# Nanobody variants against a cyanobacterial aldolase

The target was a putative 4-hydroxy-4-methyl-2-oxoglutarate aldolase from Cyanophyceae.

Target sequence: MSNLICSTSDQSILTITDLAQQKNITSSIFFDAVRFIKQQKPGVVLGLAPKRGIRKMIGVIKRTARFELIGDRPPKDANFMVNVPIGGIIAIEIGPSAGPNTPIGSIVEQSLYQQGVAGIVIGGRLRDVESIPEERSIWALGTTCCGAYGELWEEEVDCPISILGTRVTLESLIVADESGIVVSPPLTPREVEIVGKFVDADNYAQFLVQHKGMNSNDAKDKASECFGLL

Starting nanobody, numbered sequentially along the chain: QVQLVESGGALVQPGGSLRLSCAASGFTSRNRDMRWYRQAPGKEREWVAGIISVNDVTSYEDSVEGRFTISRDDARNTVYLQMNSLKPEDTAVYYCTKPRRPFDFDPDDYYWGQGTQVTVSS

Folding the sequences together gives this model.
């Protein structure tokens, strides 16, 4: 039987962001693809949830910052929001001793958005939620009214950080949705092409089950063969 | 009957190079993924490098990246591991392995060769 759906048309895709414009990438598909490509489990962050209306976030970490309890240090302004790369995702680590305090409220968020930030991942809480527009991509543990000035110390910017035990670095790839956040090392264009094959194979397997009555194992095997993953 | 046979293990001085080979037989062409594992005395087996059939993508454990290169000769059904700048901590029995399926990540389910000893010592 001919498998006309098996042909691909997305030969010019170079980055995960390019692929996301063409295909519906889920965190689950991305997890499977990266594990196949790198032959190691990718990082996973569970326990954060979207706090505004955008519930899928795909992109590249272009800023990190690590905060801890200020202690005896004098207060100072944070630098993580200065000169943020356009189109990137920002990831914030807040140390376990920091209580409910956060560096991200509505004013900081607006500044980041105006600089072209595509999304924010907070290993902590989000402040001023009702003052933040719905069309934002922000993942956090929860919400708070407690700010950072005089309470938190910006320890380092653009460093490796830990979000709920998962390592996140500059250039890490993020795919986040309702199932969780997958954190991947950078992927080459050839590797991104393989992610695309995983998406296509998943779609075809669903088609085989729904429209051809195939059992799920056979559908997955056939779809994997069709898109060259076997 | 599926068989994997490693060769090329030797005693070398630090900074030296070795090339390991793994001849495969009894496999279909459907799954051509291959992986190298190693086991140092008293330690768990650890993944070292792999090559997958899709676009010949290679991957490496952090401590060997830049020093080791995996490659494949499809005509001979052979996979190679070129090991450069060898260090004493690279001392181990090296195993050629093959997943039974492309998405199988459980090493207990892999096909395993007999292993070849690499010793890096002054």
């Amino acid at each position: 039987m001919s498998n006309l759906i098996c042909s691909t048309s997305d030969q010019s895709i170079l980055t995960i962001t390019d692929l996301a414009q063409q295909k519906n990438i889920t965190s689950s598909i991305f997890f499977d693809a990266v594990r196949f490509i790198k032959q190691q489990k990718p990082g996973v962050v569970l326990g954060l949830a979207p706090k505004r209306g955008i519930r899928k976030m795909i992109g590249v970490i272009k800023r990190t910052a690590r905060f801890e309890l200020i202690g005896d240090r004098p207060p100072k302004d944070a630098n993580f929001m200065v000169n943020v790369p356009i189109g990137g995702i920002i990831a914030i680590e807040i140390g376990p001793s920091a209580g409910p305090n956060t560096p991200i409220g509505s004013i900081v968020e607006q500044s980041l958005y105006q600089q072209g930030v595509a999304g924010i991942v907070i290993g902590g809480r989000l402040r001023d939620v009702e003052s933040i527009p719905e069309e934002r991509s922000i993942w956090a543990l929860g919400t708070t009214c407690c700010g950072a000035y005089g309470e938190l110390w910006e320890e380092e910017v653009d460093c490796p950080i830990s979000i709920l035990g998962t390592r996140v670095t500059l250039e890490s790839l993020i795919v986040a949705d309702e199932s969780g956040i997958v954190v991947s090392p950078p992927l080459t264009p050839r590797e991104v092409e393989i992610v695309g094959k995983f998406v296509d194979a998943d779609n075809y397997a669903q088609f085989l089950v729904q429209h051809k009555g195939m059992n799920s194992n056979d559908a997955k095997d056939k779809a994997s063969e069709c898109f060259g993953l076997l | 009957q599926v068989q994997l046979v490693e060769s090329g293990g030797a005693l070398v001085q630090p900074g030296g190079s070795l090339r390991l080979s793994c001849a495969a037989s009894g496999f279909t062409s459907r799954n051509r993924d291959m992986r190298w594992y190693r086991q140092a005395p008293g330690k768990e087996r650890e993944w070292v490098a792999g090559i997958i059939s899709v676009n010949d993508v290679t991957s490496y454990e952090d401590s060997v990246e830049g020093r080791f290169t995996i490659s494949r000769d499809d005509a001979r059904n052979t996979v190679y591991l070129q090991m450069n700048s060898l260090k004493p901590e690279d001392t181990a029995v090296y195993y050629c392995t093959k997943p039974r399926r492309p998405f199988d990540f459980d090493p207990d389910d892999y096909y395993w060769g007999q292993g070849t000893q690499v010793t890096v010592s002054s």

All structures and binding outcomes here were predicted by computation, not measured.

## The CDR3 loop

The variant F103P+F105Q was predicted to diminish binding relative to the start, the first incumbent. Binder Phe103 had nestled among target Phe36, Phe198 and Leu229, and binder Phe105 against target Arg35 and Phe36. Without these rings, the nanobody could not be placed reliably. Lost hydrophobic surface was a likely cause, though the two changes could not be separated.

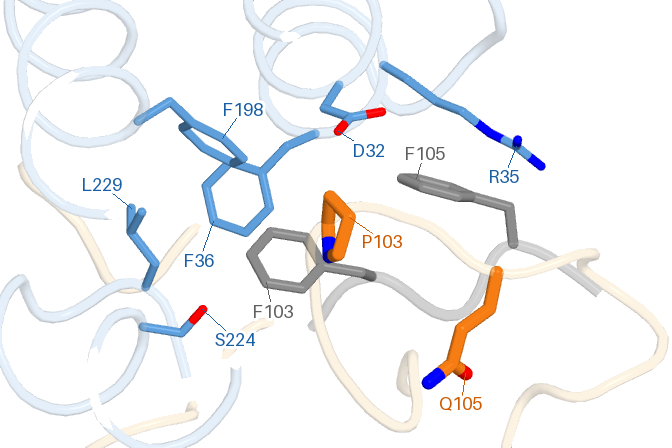
F103P+F105Q near target Arg35, Phe36, Phe198 and Leu229, with old side chains gray, new ones orange and target residues blue. The close-ups each come from a single predicted structure, whose polar contacts are dashed; only those that persist from model to model count as bonds in the text.

F103W left computed binding about level, and the incumbent stayed. The larger indole traded the phenylalanine's hydrophobic partners for target Lys220, Asp221 and Ser224. Binder Arg101 also reached target Asp221, while binder Asp33 gained contact with target Phe36 and binder Val54 lost it. Gains and losses apparently cancelled.

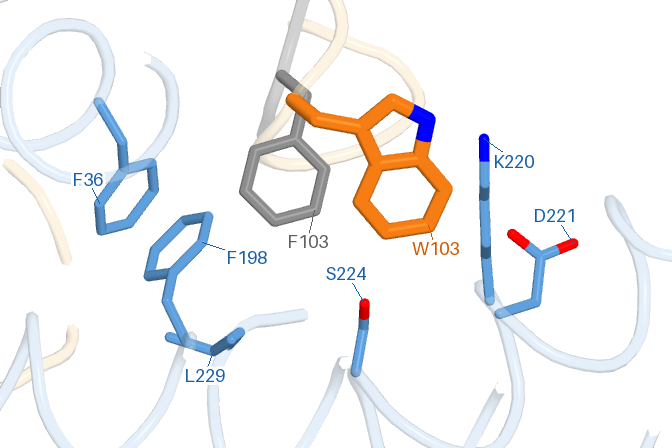
F103W among target Phe36, Phe198, Lys220, Asp221, Ser224 and Leu229.

## Around target Phe36, Gln39 and Leu230

With I52S, in CDR2, the modelled interface deteriorated. Binder Ile52 had rested against target Phe36 and Gln39, whereas the serine variant had no dependable docking. A small hydroxyl side chain was probably poor cover for the target's aromatic ring.

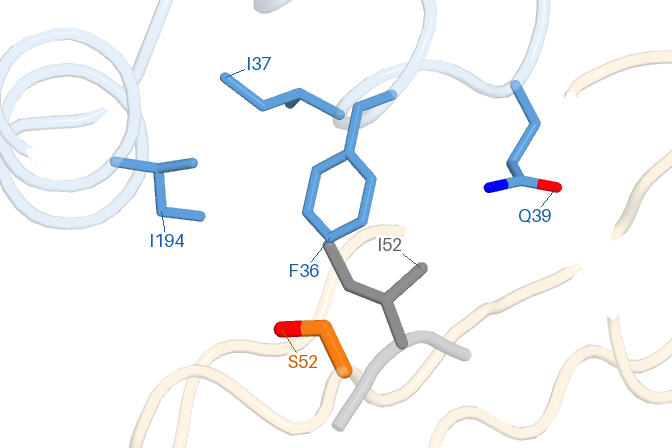
I52S beside target Phe36, Ile37, Gln39 and Ile194.

R35Q, in CDR1, underperformed in silico. Binder Arg35 had lain against target Gln39 and hydrogen-bonded to it, and the change left the binding geometry uncertain. Glutamine can also donate hydrogen bonds, but may have lacked the reach.

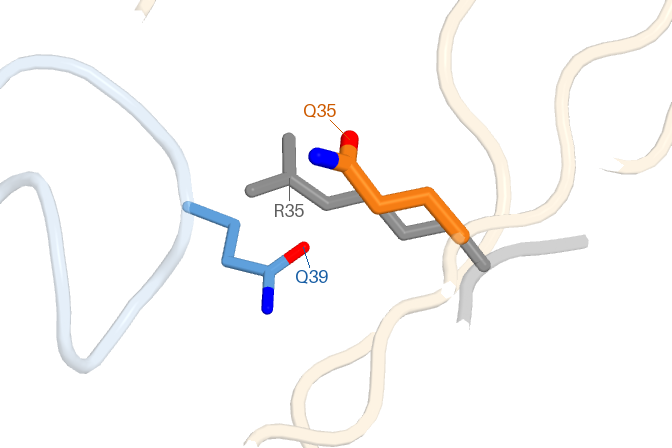
R35Q on the binder, opposite target Gln39.

The calculation disfavored S59R+F103Y. Binder Ser59, in CDR2, had touched target Lys38, and binder Phe103 had met target Phe36, Phe198 and Leu229. No trustworthy arrangement emerged for the variant. An arginine beside a lysine risks repulsion, and a tyrosine hydroxyl is costly to bury, so either change could have been responsible.

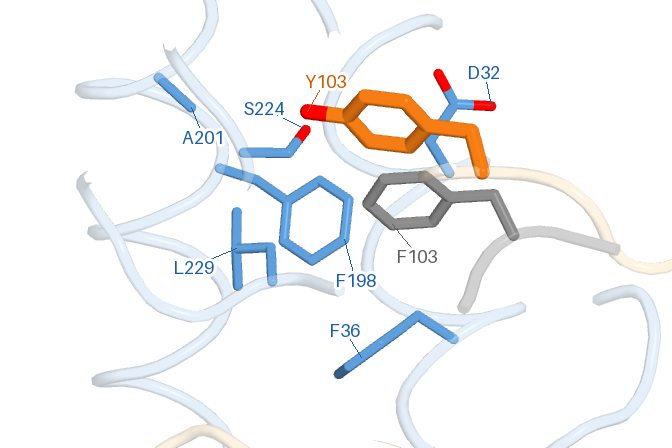
The F103Y change near target Phe36, Phe198 and Leu229.

Computed binding went down with R35H. The nanobody's placement became doubtful, leaving no evidence that histidine could inherit the arginine's hydrogen bond to target Gln39. Together with the glutamine result, this suggested that arginine's length or charge mattered.

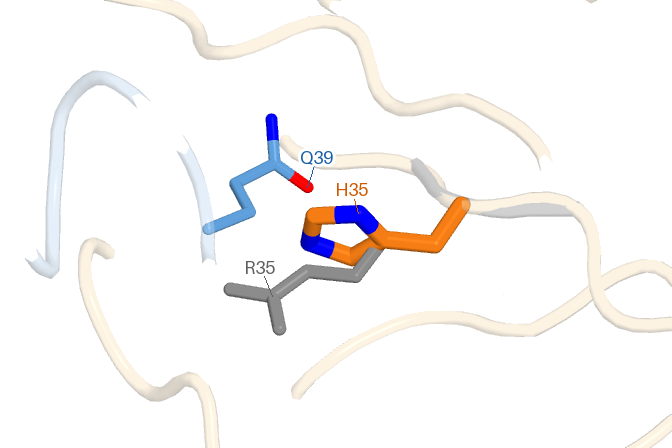
R35H beside target Gln39, with the variant laid onto the earlier design's pose.

S53V, in CDR2, was disfavored by the calculation. Binder Ser53 had only grazed target Leu230, yet the valine variant could not be docked with confidence. So faint a contact did not explain the result.

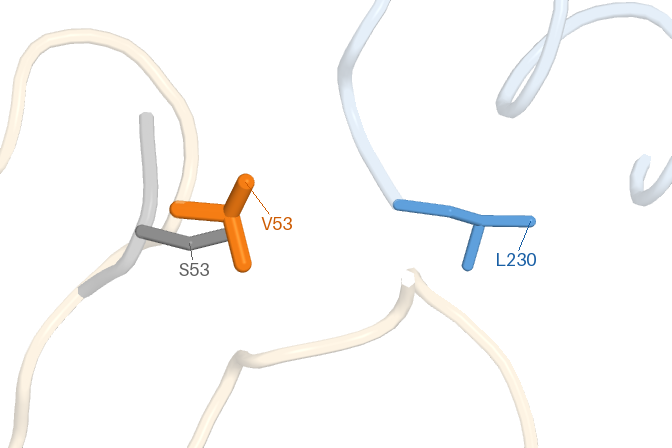
S53V next to target Leu230.

## CDR2 and CDR3 against the target's helices

I52L+F103W was predicted to boost binding greatly and became the incumbent. Binder Leu52 kept the isoleucine's contact with target Phe36 but dropped Gln39. Binder Trp103 retained target Phe198 and exchanged Phe36 and Leu229 for Ala201 and Lys220. Elsewhere, binder Pro102 gained target Ser224, binder Val54 lost target Leu229, and binder Asn55 lost its hydrogen bond to target Glu193.

Because F103W alone had been neutral, the gain pointed to Leu52, either by itself or in cooperation with the tryptophan. Leucine branches farther from the backbone than isoleucine, which may have let the loops seat differently.

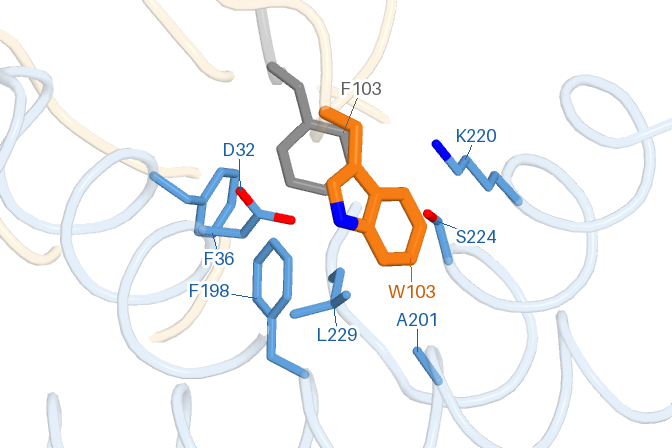
The F103W change amid target Phe36, Phe198, Ala201 and Lys220.

The modelled interface improved with N55Y, in CDR2, and the change was carried forward. Binder Asn55 had made a backbone hydrogen bond to target Arg190. Tyrosine instead lay along target Arg190, Ile194 and Lys197 and hydrogen-bonded to Glu193. It plausibly suited this helix because its ring could cover the nonpolar stems of charged residues while its hydroxyl served a polar partner.

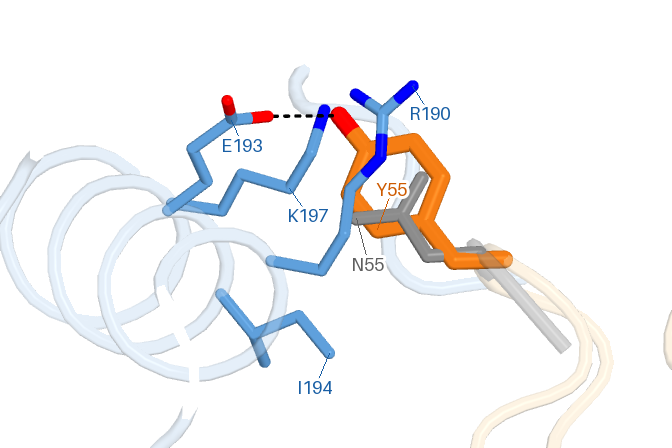
N55Y alongside target Arg190, Glu193, Ile194 and Lys197.

F105S, in CDR3, sent computed binding sharply down. Binder Phe105 had covered target Arg35 and Phe36. Serine still touched that arginine and added a hydrogen bond to it, but no longer reached Phe36. Neither that bond nor a new contact between binder Leu52 and target Ile37 appeared to repay the loss of the ring.

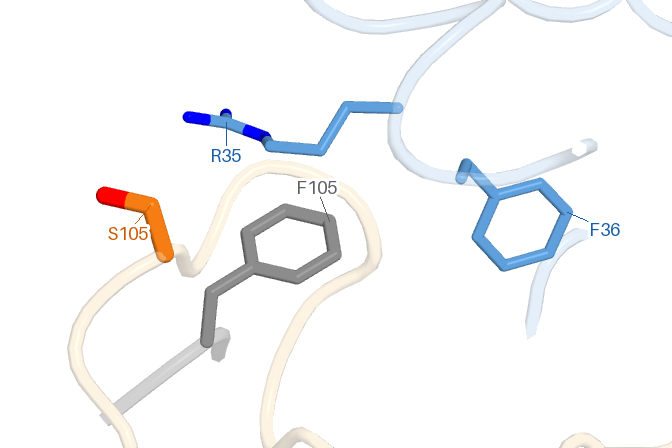
F105S facing target Arg35 and Phe36.

L52N+Y55F underperformed the incumbent badly in silico. Binder Leu52 had leaned on target Phe36, and binder Tyr55 on the helix bearing target Glu193, but the variant found no convincing orientation. Asparagine brought a polar amide to a hydrophobic contact, while phenylalanine lacked a hydroxyl for the glutamate. Their shares in the loss remained unknown.

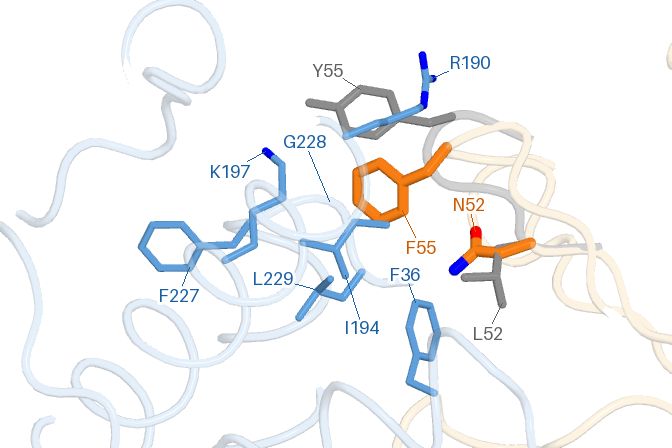
L52N+Y55F with target Phe36, Arg190, Ile194 and Lys197.

W103I outperformed the incumbent in silico and replaced it. In the incumbent's model, binder Trp103 had contacted target Phe198 and Lys220. Isoleucine engaged target Phe36, Phe198 and Leu229, the original phenylalanine's partners, and binder Arg101 gained a hydrogen bond to the backbone of target Asn217. With Leu52 and Tyr55 present, the compact side chain seemed to fit this hydrophobic cluster better than the indole.

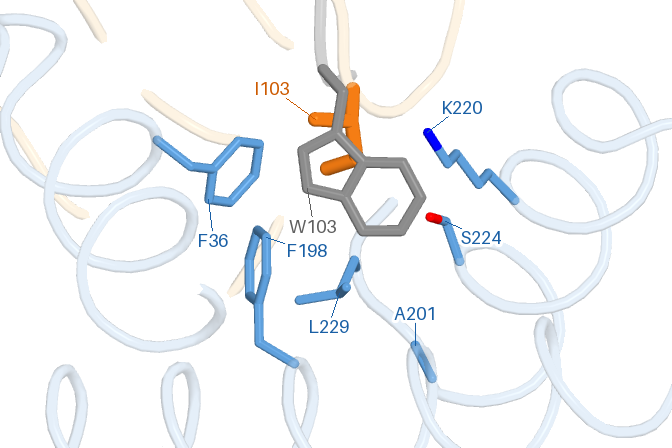
W103I among target Phe36, Phe198, Lys220 and Leu229.

## The rim and the Phe36 patch

D33L+G50N was strongly disfavored by the calculation. Binder Asp33, in CDR1, had merely brushed target Phe36, as binder Gly50, in CDR2, had brushed target Gln39. The variant's position was unresolved, and those light contacts offered little explanation. Crowding where glycine had left room was one untested possibility.

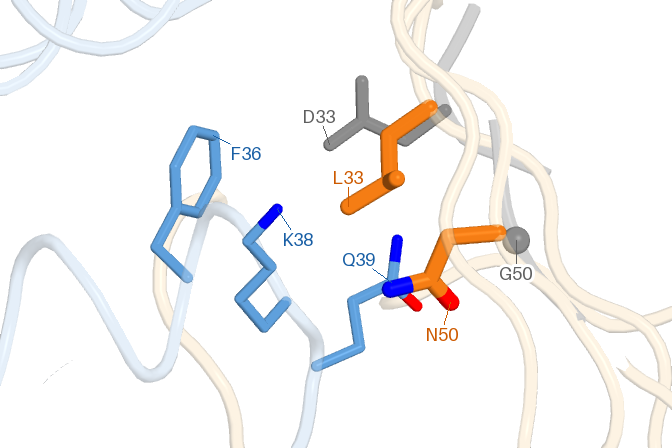
D33L+G50N near target Phe36, Lys38 and Gln39, with the variant superimposed on the earlier design's pose.

The modelled interface deteriorated severely with P102V. Binder Pro102, in CDR3, had sat against target Asp221, Ser224 and Leu230, and no reliable complex was obtained with valine. Since both residues are nonpolar and similar in size, proline's ring shape or its restraint of the loop may have been what counted.

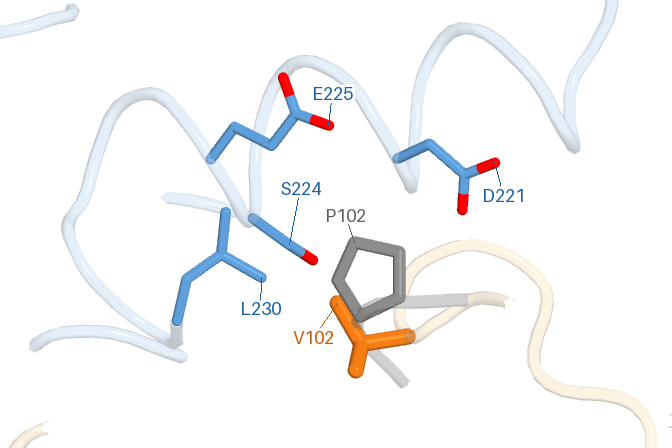
P102V near target Asp221, Ser224, Glu225 and Leu230, with the variant overlaid on the earlier design's pose.

I51T+R101Y was predicted to diminish binding greatly. Binder Ile51, in CDR2, had scarcely reached target Gln39, whereas binder Arg101, in CDR3, had formed a salt bridge with target Asp221 and a hydrogen bond to the backbone of Asn217. The variant could not be positioned with any assurance. Losing the charge pair was a plausible cause, but the threonine could also have contributed.

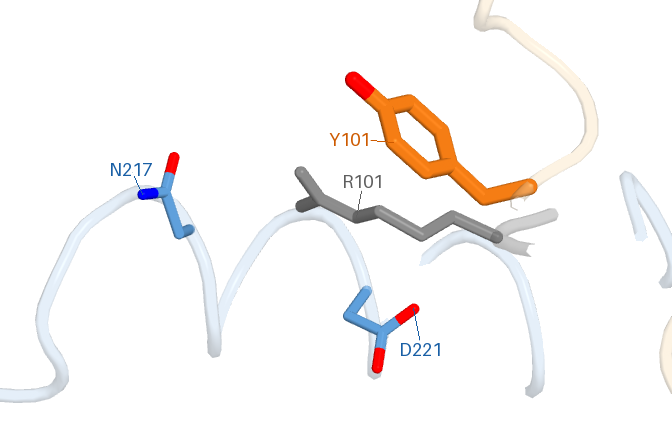
The R101Y change opposite target Asn217 and Asp221.

Computed binding went down steeply with L52W. Binder Leu52 had fitted against target Phe36, while tryptophan yielded no credible docking. The indole was probably too bulky, which, alongside the serine result, suggested a position sensitive to both size and hydrophobicity.

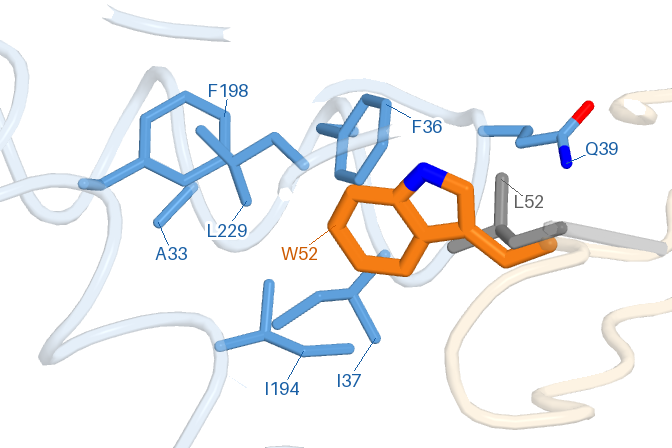
L52W among target Phe36, Ile37, Gln39 and Ile194, with the variant placed in the earlier design's pose.

## The interface as a whole

The best design carried I52L+N55Y+F103I relative to the start. It outperformed the start by a wide margin in silico, and its interface was predicted with confidence.

Best design: QVQLVESGGALVQPGGSLRLSCAASGFTSRNRDMRWYRQAPGKEREWVAGILSVYDVTSYEDSVEGRFTISRDDARNTVYLQMNSLKPEDTAVYYCTKPRRPIDFDPDDYYWGQGTQVTVSS

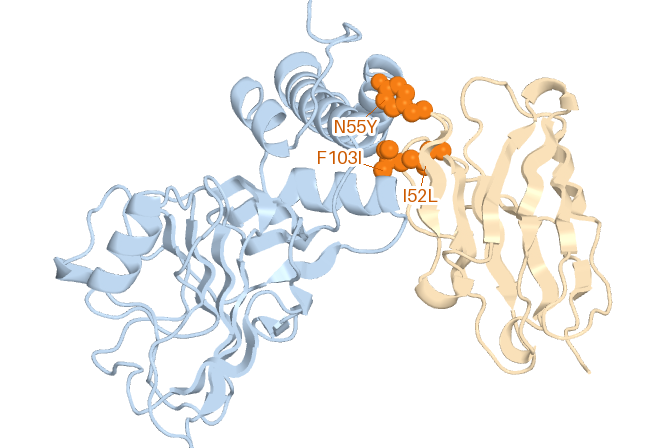
The whole complex, with the target pale blue, the binder pale orange and the side chains of I52L+N55Y+F103I as orange spheres.

The predictions favored well-fitted hydrophobic cover around target Phe36: leucine at binder position 52, phenylalanine at 105, and isoleucine at 103, which also reached target Phe198 and Leu229. Around that core, they favored binder Tyr55 along the helix bearing target Glu193, binder Arg35 at target Gln39, and the rigid binder Pro102. Binder Arg101, paired with target Asp221, looked worth keeping, although it was never changed alone.

The calculations argued against small polar or very bulky residues at binder position 52, shorter substitutes for binder Arg35, valine at 53 or 102, and trading the ring at 105 for serine's hydrogen bond. Overall, they favored nonpolar side chains matched in shape to the core, with long polar ones reaching partners around it.